The target is a copper-binding protein from Burkholderiales: MTEDLAEGEIRRIDASTGRVTIRHGVIKSLDMPPMTMVFHAAEPGLLSGLKVGDKVRFAAEQQQGKFIVTRIVSMP

The starting binder is an antibody Fv: VH: EVQLVESGGGLVQPGGSLRLSCAASGFTISDYPMHWVRQAPGKGLEWVAEFLPDDDVAYYADSVKGRFTISADTSKNTAYLQMNSLRAEDTAVYYCAREFSFELRGMIMSYLDYWGQGTLVTVSS VL: DIQMTQSPSSLSASVGDRVTITCRASQSISGNLAWYQQKPGKAPKLLIYSASRLQSGVPSRFSGSRSGTDFTLTISSLQPEDFATYYCQQSGGDPWTFGQGTKVEIK

Here is the predicted structure of the unmutated complex.
């Protein structure tokens, strides 16, 4: 597999603070079961064009007690 | 005080339609996800649908997808469940319920803190 | 779907008894587990949220605990008003699912 993306659905977006709440499936890279988590976008603008209800694939990592989304794309 | 009152249940033939209402008081419906949960006579609870009124986003159980539509009218502080193409297996008491959630160490903890009294839908020939 | 298996399906108990009901999730839901009480002809009522937190207005004889994917509702001293059906419900994964219920009956 070229990339080990998690899947989820956007539950909340706060673009002004770069936070996104995702109701996600398993996140293998974090050994994380399905749950709803708050993530911080790694870069400004990463959340552009996303809306609540979007199904997404995303990459996440944990840095200093925060969960960071490094890549996120909507799925049709 | 928080109250939810369902109405619109009744007897309907298979293939028919009903619209259920869930009138809310004591809170603003657009601030909370709203759910419908049903209970067939003598059976357990089954989640049916969730609606995020502020975002106008809905989710459905596979058993009702394509047949049921959840919505809300924020000016009336009321949620609705439009049920089309009804089947005998849809016979149940339908409850509306409010979702409350909070963040705990980044995780969102969610549950249904208030429920209405339910309205009975009977689908029979 | 995440299956929630409750046990027992029913039990008979006397006023004053300690009652324990268990619920097992088919996969991790972390602590995203609620307990509801339902009396005949009435809507479910929230008792416990987040596995172990007592809802406001619920008597302290009710408590919840978790060990991994096993969850327990305990009634320390059963009262006449506690004869009801109890449901667990997970909100950790899609769709939300309920256990099949545990009916607590008077002996």
């Amino acid at each position: 597999m070229t990339e080990d993306l998690a899947e989820g659905e956007i539950r909340r977006i706060d673009a002004s603070t770069g936070r996104v709440t995702i109701r996600h499936g398993v996140i293998k890279s974090l050994d994380m079961p399905p749950m709803t988590m708050v993530f911080h976008a790694a870069e400004p603008g990463l959340l552009s064009g996303l809306k609540v209800g979007d199904k997404v694939r995303f990459a996440a990592e944990q840095q200093q007690g925060k969960f960071i989304v490094t890549r996120i794309v909507s799925m049709p | 005080e928080v109250q939810l009152v369902e109405s619109g249940g009744g007897l309907v033939q298979p293939g028919g339609s009903l619209r259920l209402s869930c009138a809310a008081s004591g809170f603003t419906i657009s601030d909370y996800p709203m759910h419908w949960v049903r209970q067939a006579p003598g059976k357990g609870l089954e989640w049916v649908a969730e609606f995020l009124p502020d975002d106008d986003v809905a989710y459905y159980a596979d058993s009702v997808k394509g047949r049921f539509t959840i919505s809300a009218d924020t000016s009336k502080n009321t949620a609705y469940l439009q049920m089309n193409s009804l089947r005998a297996e849809d016979t149940a008491v339908y409850y509306c319920a409010r979702e409350f959630s909070f963040e705990l160490r980044g995780m969102i903890m969610s549950y249904l803190d208030y429920w209405g009294q339910g309205t009975l839908v009977t689908v029979s020939s | 779907d995440i299956q929630m298996t409750q046990s027992p399906s029913s039990l008979s108990a006397s006023v004053g008894d300690r009652v324990t009901i268990t619920c097992r999730a088919s996969q991790s839901i972390s602590g995203n587990l609620a307990w509801y009480q339902q009396k005949p002809g009435k809507a479910p009522k929230l008792l416990i949220y987040s596995a172990s937190r007592l809802q406001s207005g619920v008597p302290s004889r009710f408590s919840g605990s978790r060990s991994g994917t096993d969850f327990t509702l305990t009634i320390s001293s059963l009262q006449p008003e506690d004869f009801a059906t109890y449901y667990c419900q997970q909100s950790g994964g899609d769709p939300w699912t309920f256990g099949q219920g545990t009916k607590v009956e008077i002996k």

The site spans target strands bearing charged residues (E9, R11, R19, R23, K55) and uncharged ones (T21, M35 to V38, G53, F67), plus loop residues P33, P34 and V52. Binder residues are marked HC (heavy chain) or LC (light chain) and numbered sequentially along each chain; unmarked residues are the target's. All structures and outcomes here are computed, not measured.

## Trial 1

HC Y59 hydrogen-bonds to and rests against E9, while LC G93 grazes P34. What follows from HC Y59->R with LC G93->A?

The pair outperforms the start in silico and becomes the current lead. LC A93 packs against P34, while HC R59 gives up the E9 contacts and sits near the like-charged R23. The added methyl may supply the gain, though neither swap is tested alone.

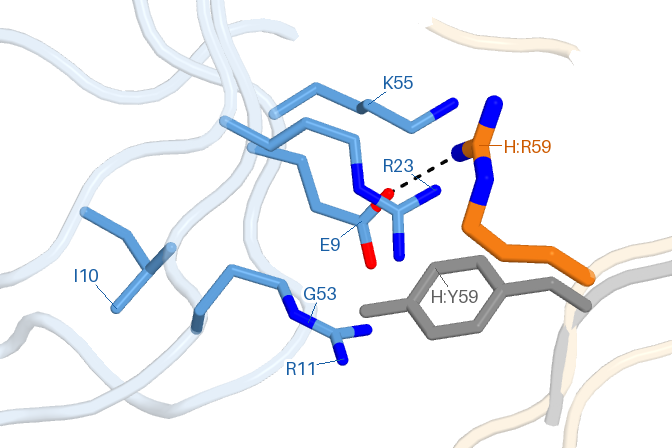
HC Y59->R near E9 and R23, with the old side chain gray, the new one orange and target residues blue. These views use one predicted model apiece and draw its polar contacts as dashes; only those that persist from model to model count as bonds in the text.

## Trial 2

HC R59 lies near R23, and HC E99 forms a salt bridge with R11. How do HC R59->A and HC E99->W fare?

They are predicted to be severely damaging, and no reliable pose emerges. A bulky indole may fit poorly where a carboxylate meets R11.

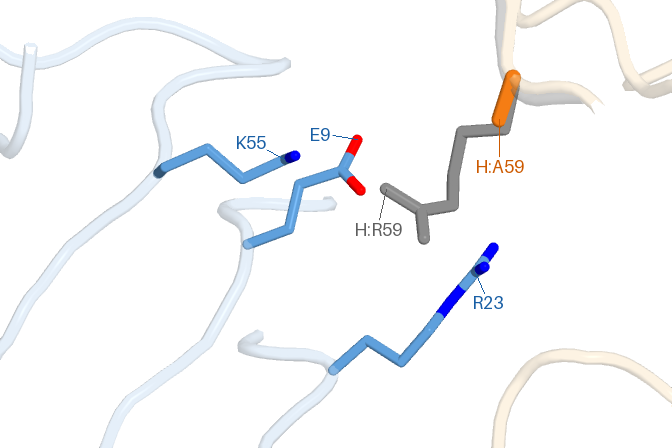
HC R59->A near E9, R23 and K55, overlaid on the earlier pose.

## Trial 3

HC E50 forms salt bridges with R11 and R23, and HC E99 with R11. What happens with HC E50->V and HC E99->L?

The variant falls far below the current lead in silico and cannot be placed with confidence. Hydrocarbon side chains probably leave the target's arginines without charge partners.

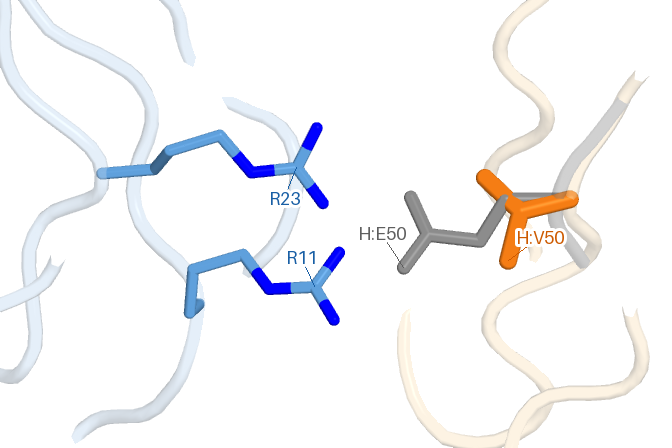
HC E50->V near R11 and R23, overlaid on the earlier pose.

## Trial 4

HC E99 pairs with R11, while LC G92 brushes P34, M35 and T36. What do HC E99->D and LC G92->N do?

Heavy damage is predicted, and the pose is uncertain. Aspartate keeps the charge, so its shorter reach or the new side chain at LC 92 may be responsible.

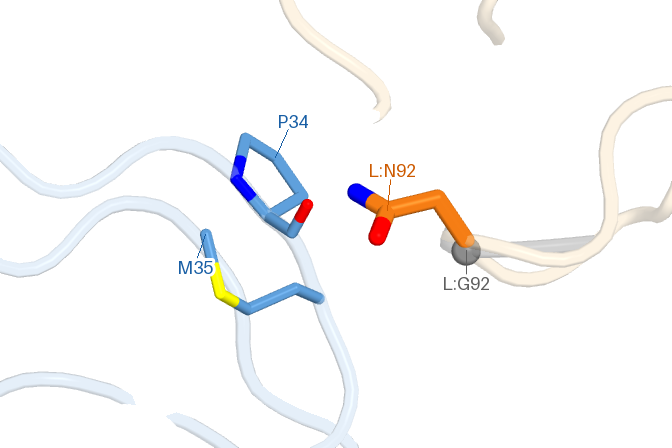
LC G92->N near P34 and M35, overlaid on the earlier pose.

## Trial 5

HC E50 bridges R11 and R23; HC I108 lies against T21, T36 and V38, with a backbone hydrogen bond to T36. What about HC E50->Y with HC I108->S?

This design greatly underperforms in silico, with no dependable pose. It likely sacrifices both charge pairing and hydrophobic packing.

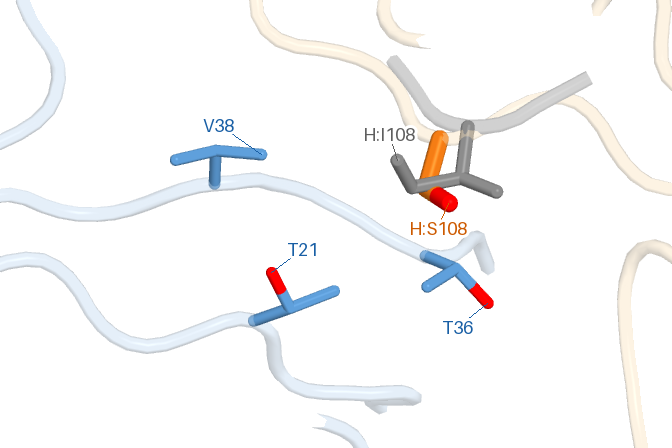
HC I108->S near T21, T36 and V38.

## Trial 6

In CDR-H3, HC M107 rests on M35 and M37, while HC Y111 has no lasting target contact. How do HC M107->I and HC Y111->A compare?

The swaps are predicted to be advantageous, and both enter the current lead. HC I107 touches the same methionines, and HC A111 makes no consistent contact. The contacts do not explain the gain, though the less flexible isoleucine may cost less to hold in place.

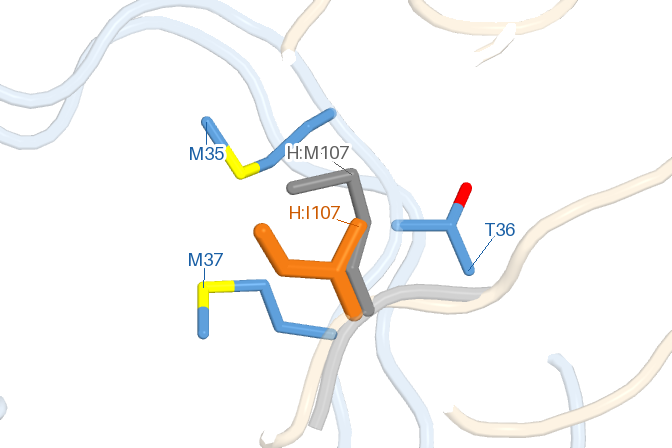
HC M107->I beside M35, T36 and M37.

## Trial 7

In CDR-H2, HC V57 covers V52 and G53, while HC D56 has no regular target partner. What comes of HC D56->S and HC V57->N?

In silico, the pair underperforms by a wide margin. HC S56 gains no partner, HC N57 only skims E9 and G53, and HC D55 loses its packing against V52. A polar amide seems a poor substitute for valine on this nonpolar patch.

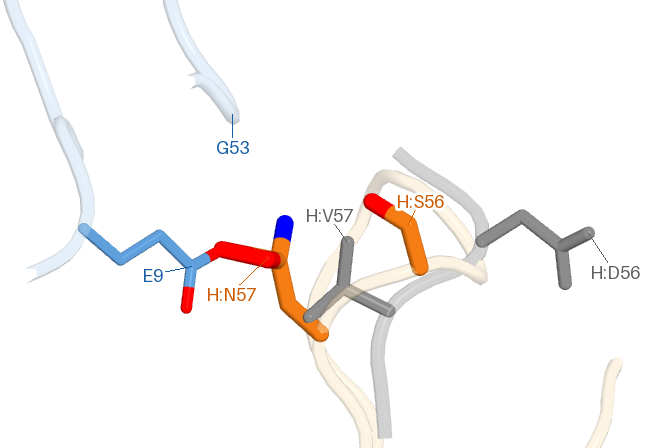
HC V57->N and HC D56->S near E9 and G53, with the old binder overlaid on the new pose.

## Trial 8

HC P33 lightly touches R11, as LC G92 does P34 to T36. Where do HC P33->L and LC G92->N take the design?

They are predicted to be highly damaging. Both new residues still make only glancing contact. HC R59 trades packing on R23 for a salt bridge with E9, and HC E99 loses its bridge to R11. These shifts do not clearly explain the drop; replacing proline and glycine may alter loop shape.

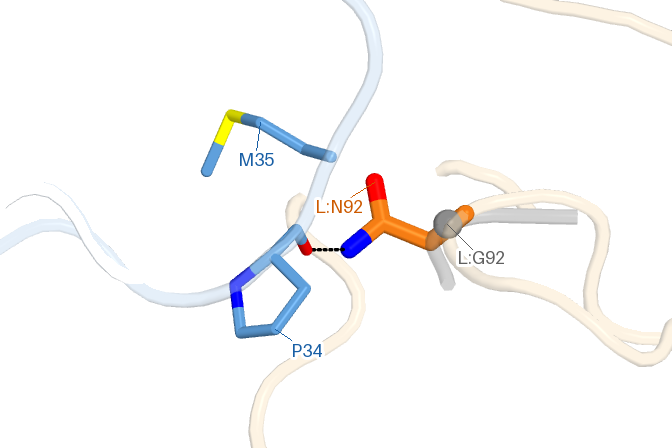
LC G92->N beside P34 and M35.

## Trial 9

HC R59 leans on R23 near the like-charged R11, and LC G92 skims P34 to T36. What is the effect of HC R59->Y with LC G92->S?

The variant underperforms the current lead in silico. Yet HC Y59 regains its E9 contacts, LC S92 hydrogen-bonds to the P34 backbone, and LC D94 packs and pairs with R23. The added contacts leave the decline unexplained.

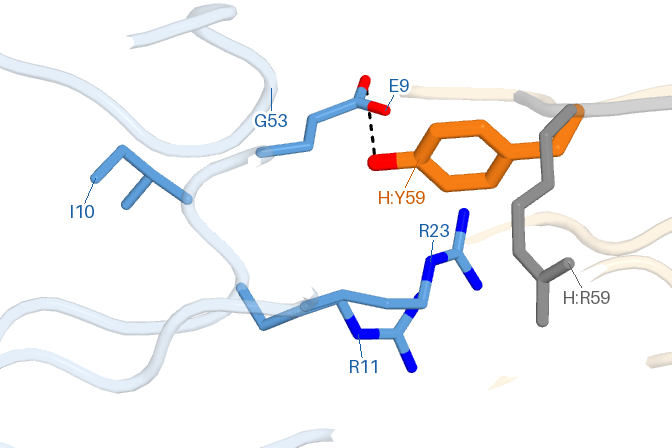
HC R59->Y among E9, R11 and R23.

## Trial 10

With HC R59 against R23 and LC G92 grazing P34 to T36, what if HC R59->Y accompanies LC G92->A?

The predicted damage is large. HC Y59 rests on E9 without a hydrogen bond, and LC A92 adds no firm contact. LC D94 pairs with R23 but also approaches the like-charged E9. Serine's hydrogen bond may partly offset a cost of replacing glycine, which alanine cannot do.

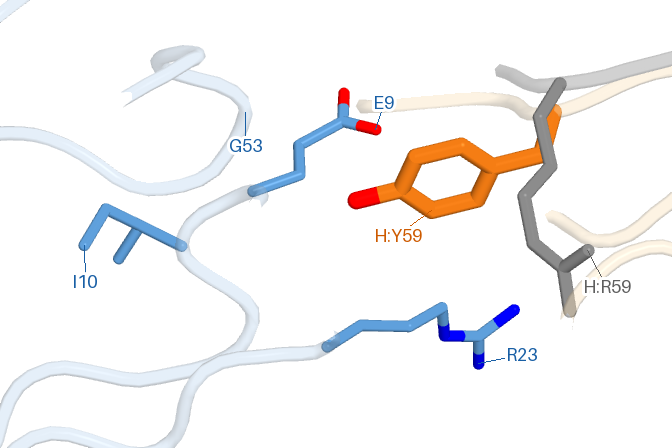
HC R59->Y near E9, R23 and G53.

## Trial 11

HC V57 sits on V52 and G53, while HC E103 forms a salt bridge with R19 and touches V38. What results from HC V57->L and HC E103->R?

The design underperforms drastically in silico and yields no trustworthy pose. Repulsion from R19 is a likely cause, although the larger leucine may contribute.

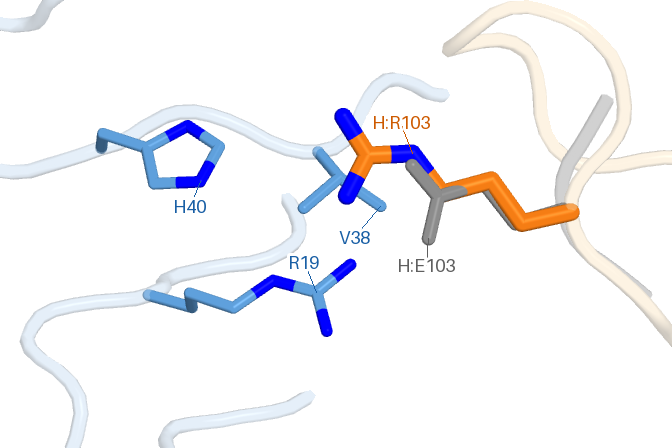
HC E103->R near R19, V38 and H40, overlaid on the earlier pose.

## Trial 12

HC R59 contacts R23, whereas HC L112 has no stable target contact. How does HC R59->Y fare alongside HC L112->F?

This combination is predicted to be damaging. HC Y59 hydrogen-bonds to E9, LC D94 bridges to R23, and HC F112 finds no target partner. Every return to tyrosine has lost ground, suggesting arginine suits HC 59 better, though another swap is always present.

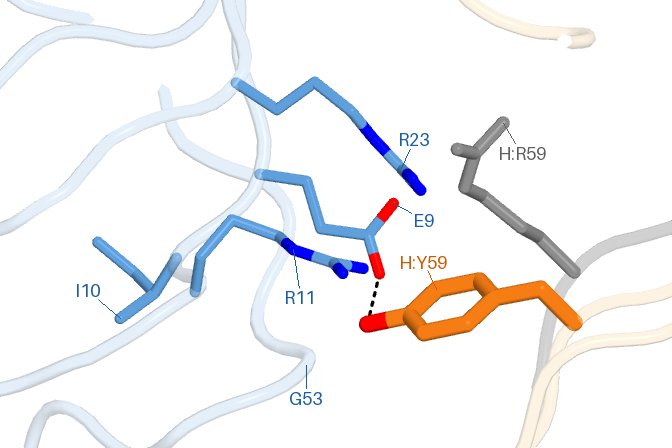
HC R59->Y beside E9, R11 and R23.

## Trial 13

HC R59 lies against R23, and HC I108 against T21, T36 and V38. What do HC R59->Q and HC I108->Q bring?

Together they underperform sharply in silico. HC Q59 hydrogen-bonds to E9. HC Q108 keeps its T36 contacts but loses T21 and V38, so this patch probably prefers a branched hydrophobic side chain.

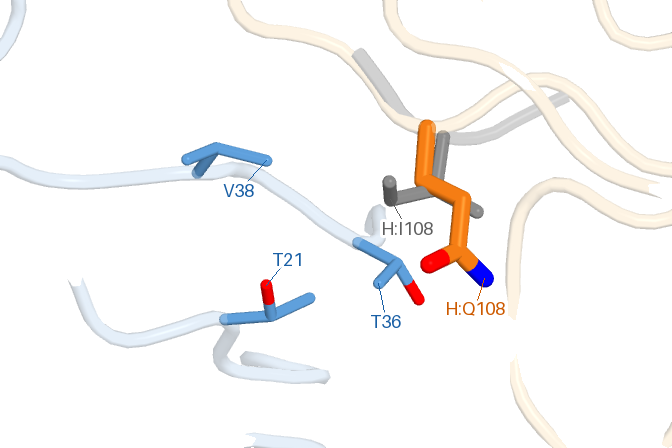
HC I108->Q near T21, T36 and V38.

## Trial 14

HC D54 makes no persistent target contact, and LC D94 only brushes R23. What happens with HC D54->K and LC D94->N?

The variant outperforms the current lead in silico and replaces it. LC N94 packs against R23, while HC K54 gains no contact. HC R59 leaves R23 for a salt bridge with E9 and a hydrogen bond to the G53 backbone, and HC E99 loses its bridge to R11. Removing the LC acid may free HC R59 to pair with E9, though the overall charge change could also matter.

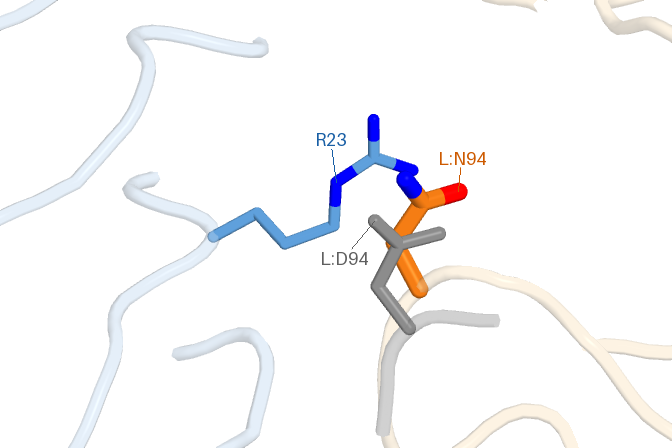
LC D94->N beside R23.

## Trial 15

HC I108 covers T21, T36 and V38, and LC G92 lightly meets P34 to T36. How do HC I108->S and LC G92->V perform?

Severe damage is predicted. HC S108 retains only its T36 contacts, LC V92 presses on M35, and LC N94 exchanges packing for a hydrogen bond with R23. Serine is probably too small to span the patch, and valine may strain the LC loop.

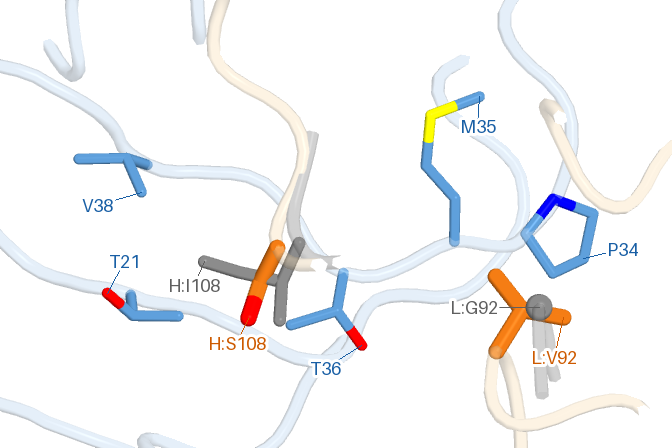
HC I108->S and LC G92->V with T21, P34, M35, T36 and V38.

## Trial 16

HC G106 shares a backbone hydrogen bond with V38, and LC N94 rests on R23. What follows from HC G106->L and LC N94->V?

The swaps are predicted to be tolerated, with about the same result, so the current lead stays. HC L106 keeps the bond and adds packing on V38 and F67, while LC V94 still meets R23. However, HC V57 loses V52 and HC I108 loses V38, which may cancel the gain.

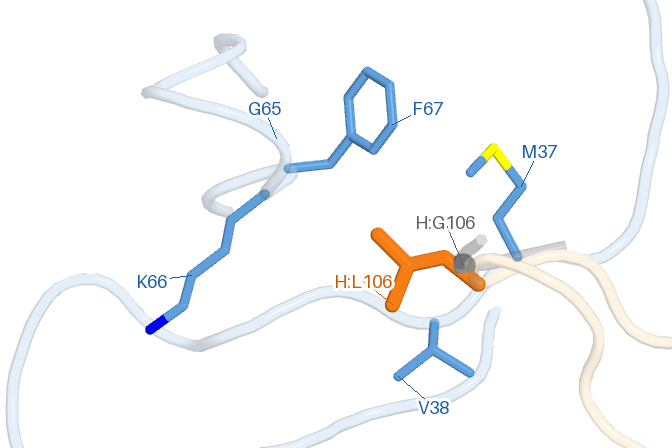
HC G106->L near M37, V38 and F67.

## What the predictions favor

The best design comes from trial 14 and far outperforms the start in silico. It carries HC D54->K, HC Y59->R, HC M107->I, HC Y111->A, LC G93->A and LC D94->N.

Its sequence is: VH: EVQLVESGGGLVQPGGSLRLSCAASGFTISDYPMHWVRQAPGKGLEWVAEFLPKDDVARYADSVKGRFTISADTSKNTAYLQMNSLRAEDTAVYYCAREFSFELRGIIMSALDYWGQGTLVTVSS VL: DIQMTQSPSSLSASVGDRVTITCRASQSISGNLAWYQQKPGKAPKLLIYSASRLQSGVPSRFSGSRSGTDFTLTISSLQPEDFATYYCQQSGANPWTFGQGTKVEIK

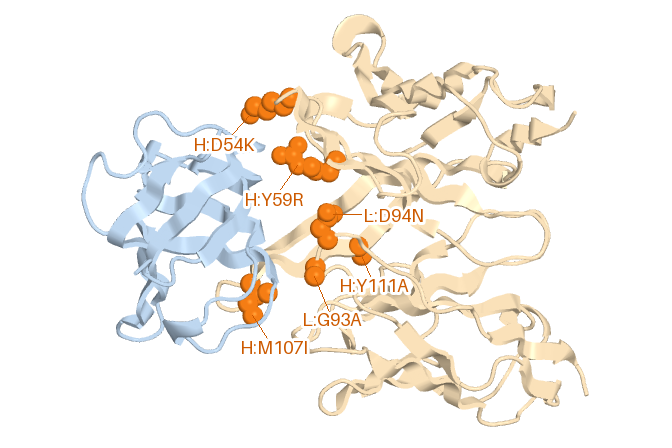
The final complex, with the target pale blue, the binder pale orange and side chains that differ from the start as orange spheres.

Because the swaps come in pairs, each position's preference is an inference. The predictions favor acids facing the target's arginines: HC E50 at R11 and R23, and HC E103 at R19. They also favor HC R59 at E9, with a neutral residue at LC 94 against R23. Glutamate is the safest choice at HC 99, although the final model lacks its salt bridge.

On the uncharged surface, they favor branched hydrophobic residues: HC I107 on M35 and M37, HC I108 across T21, T36 and V38, and HC V57 on V52 and G53. The backbones of HC 106 and HC 108 hydrogen-bond to the target strand, and the small LC A93 appears to suit P34.

The predictions argue against removing or reversing those HC acids, placing polar residues at HC 57 or HC 108, and replacing LC G92, where every variant tried underperforms.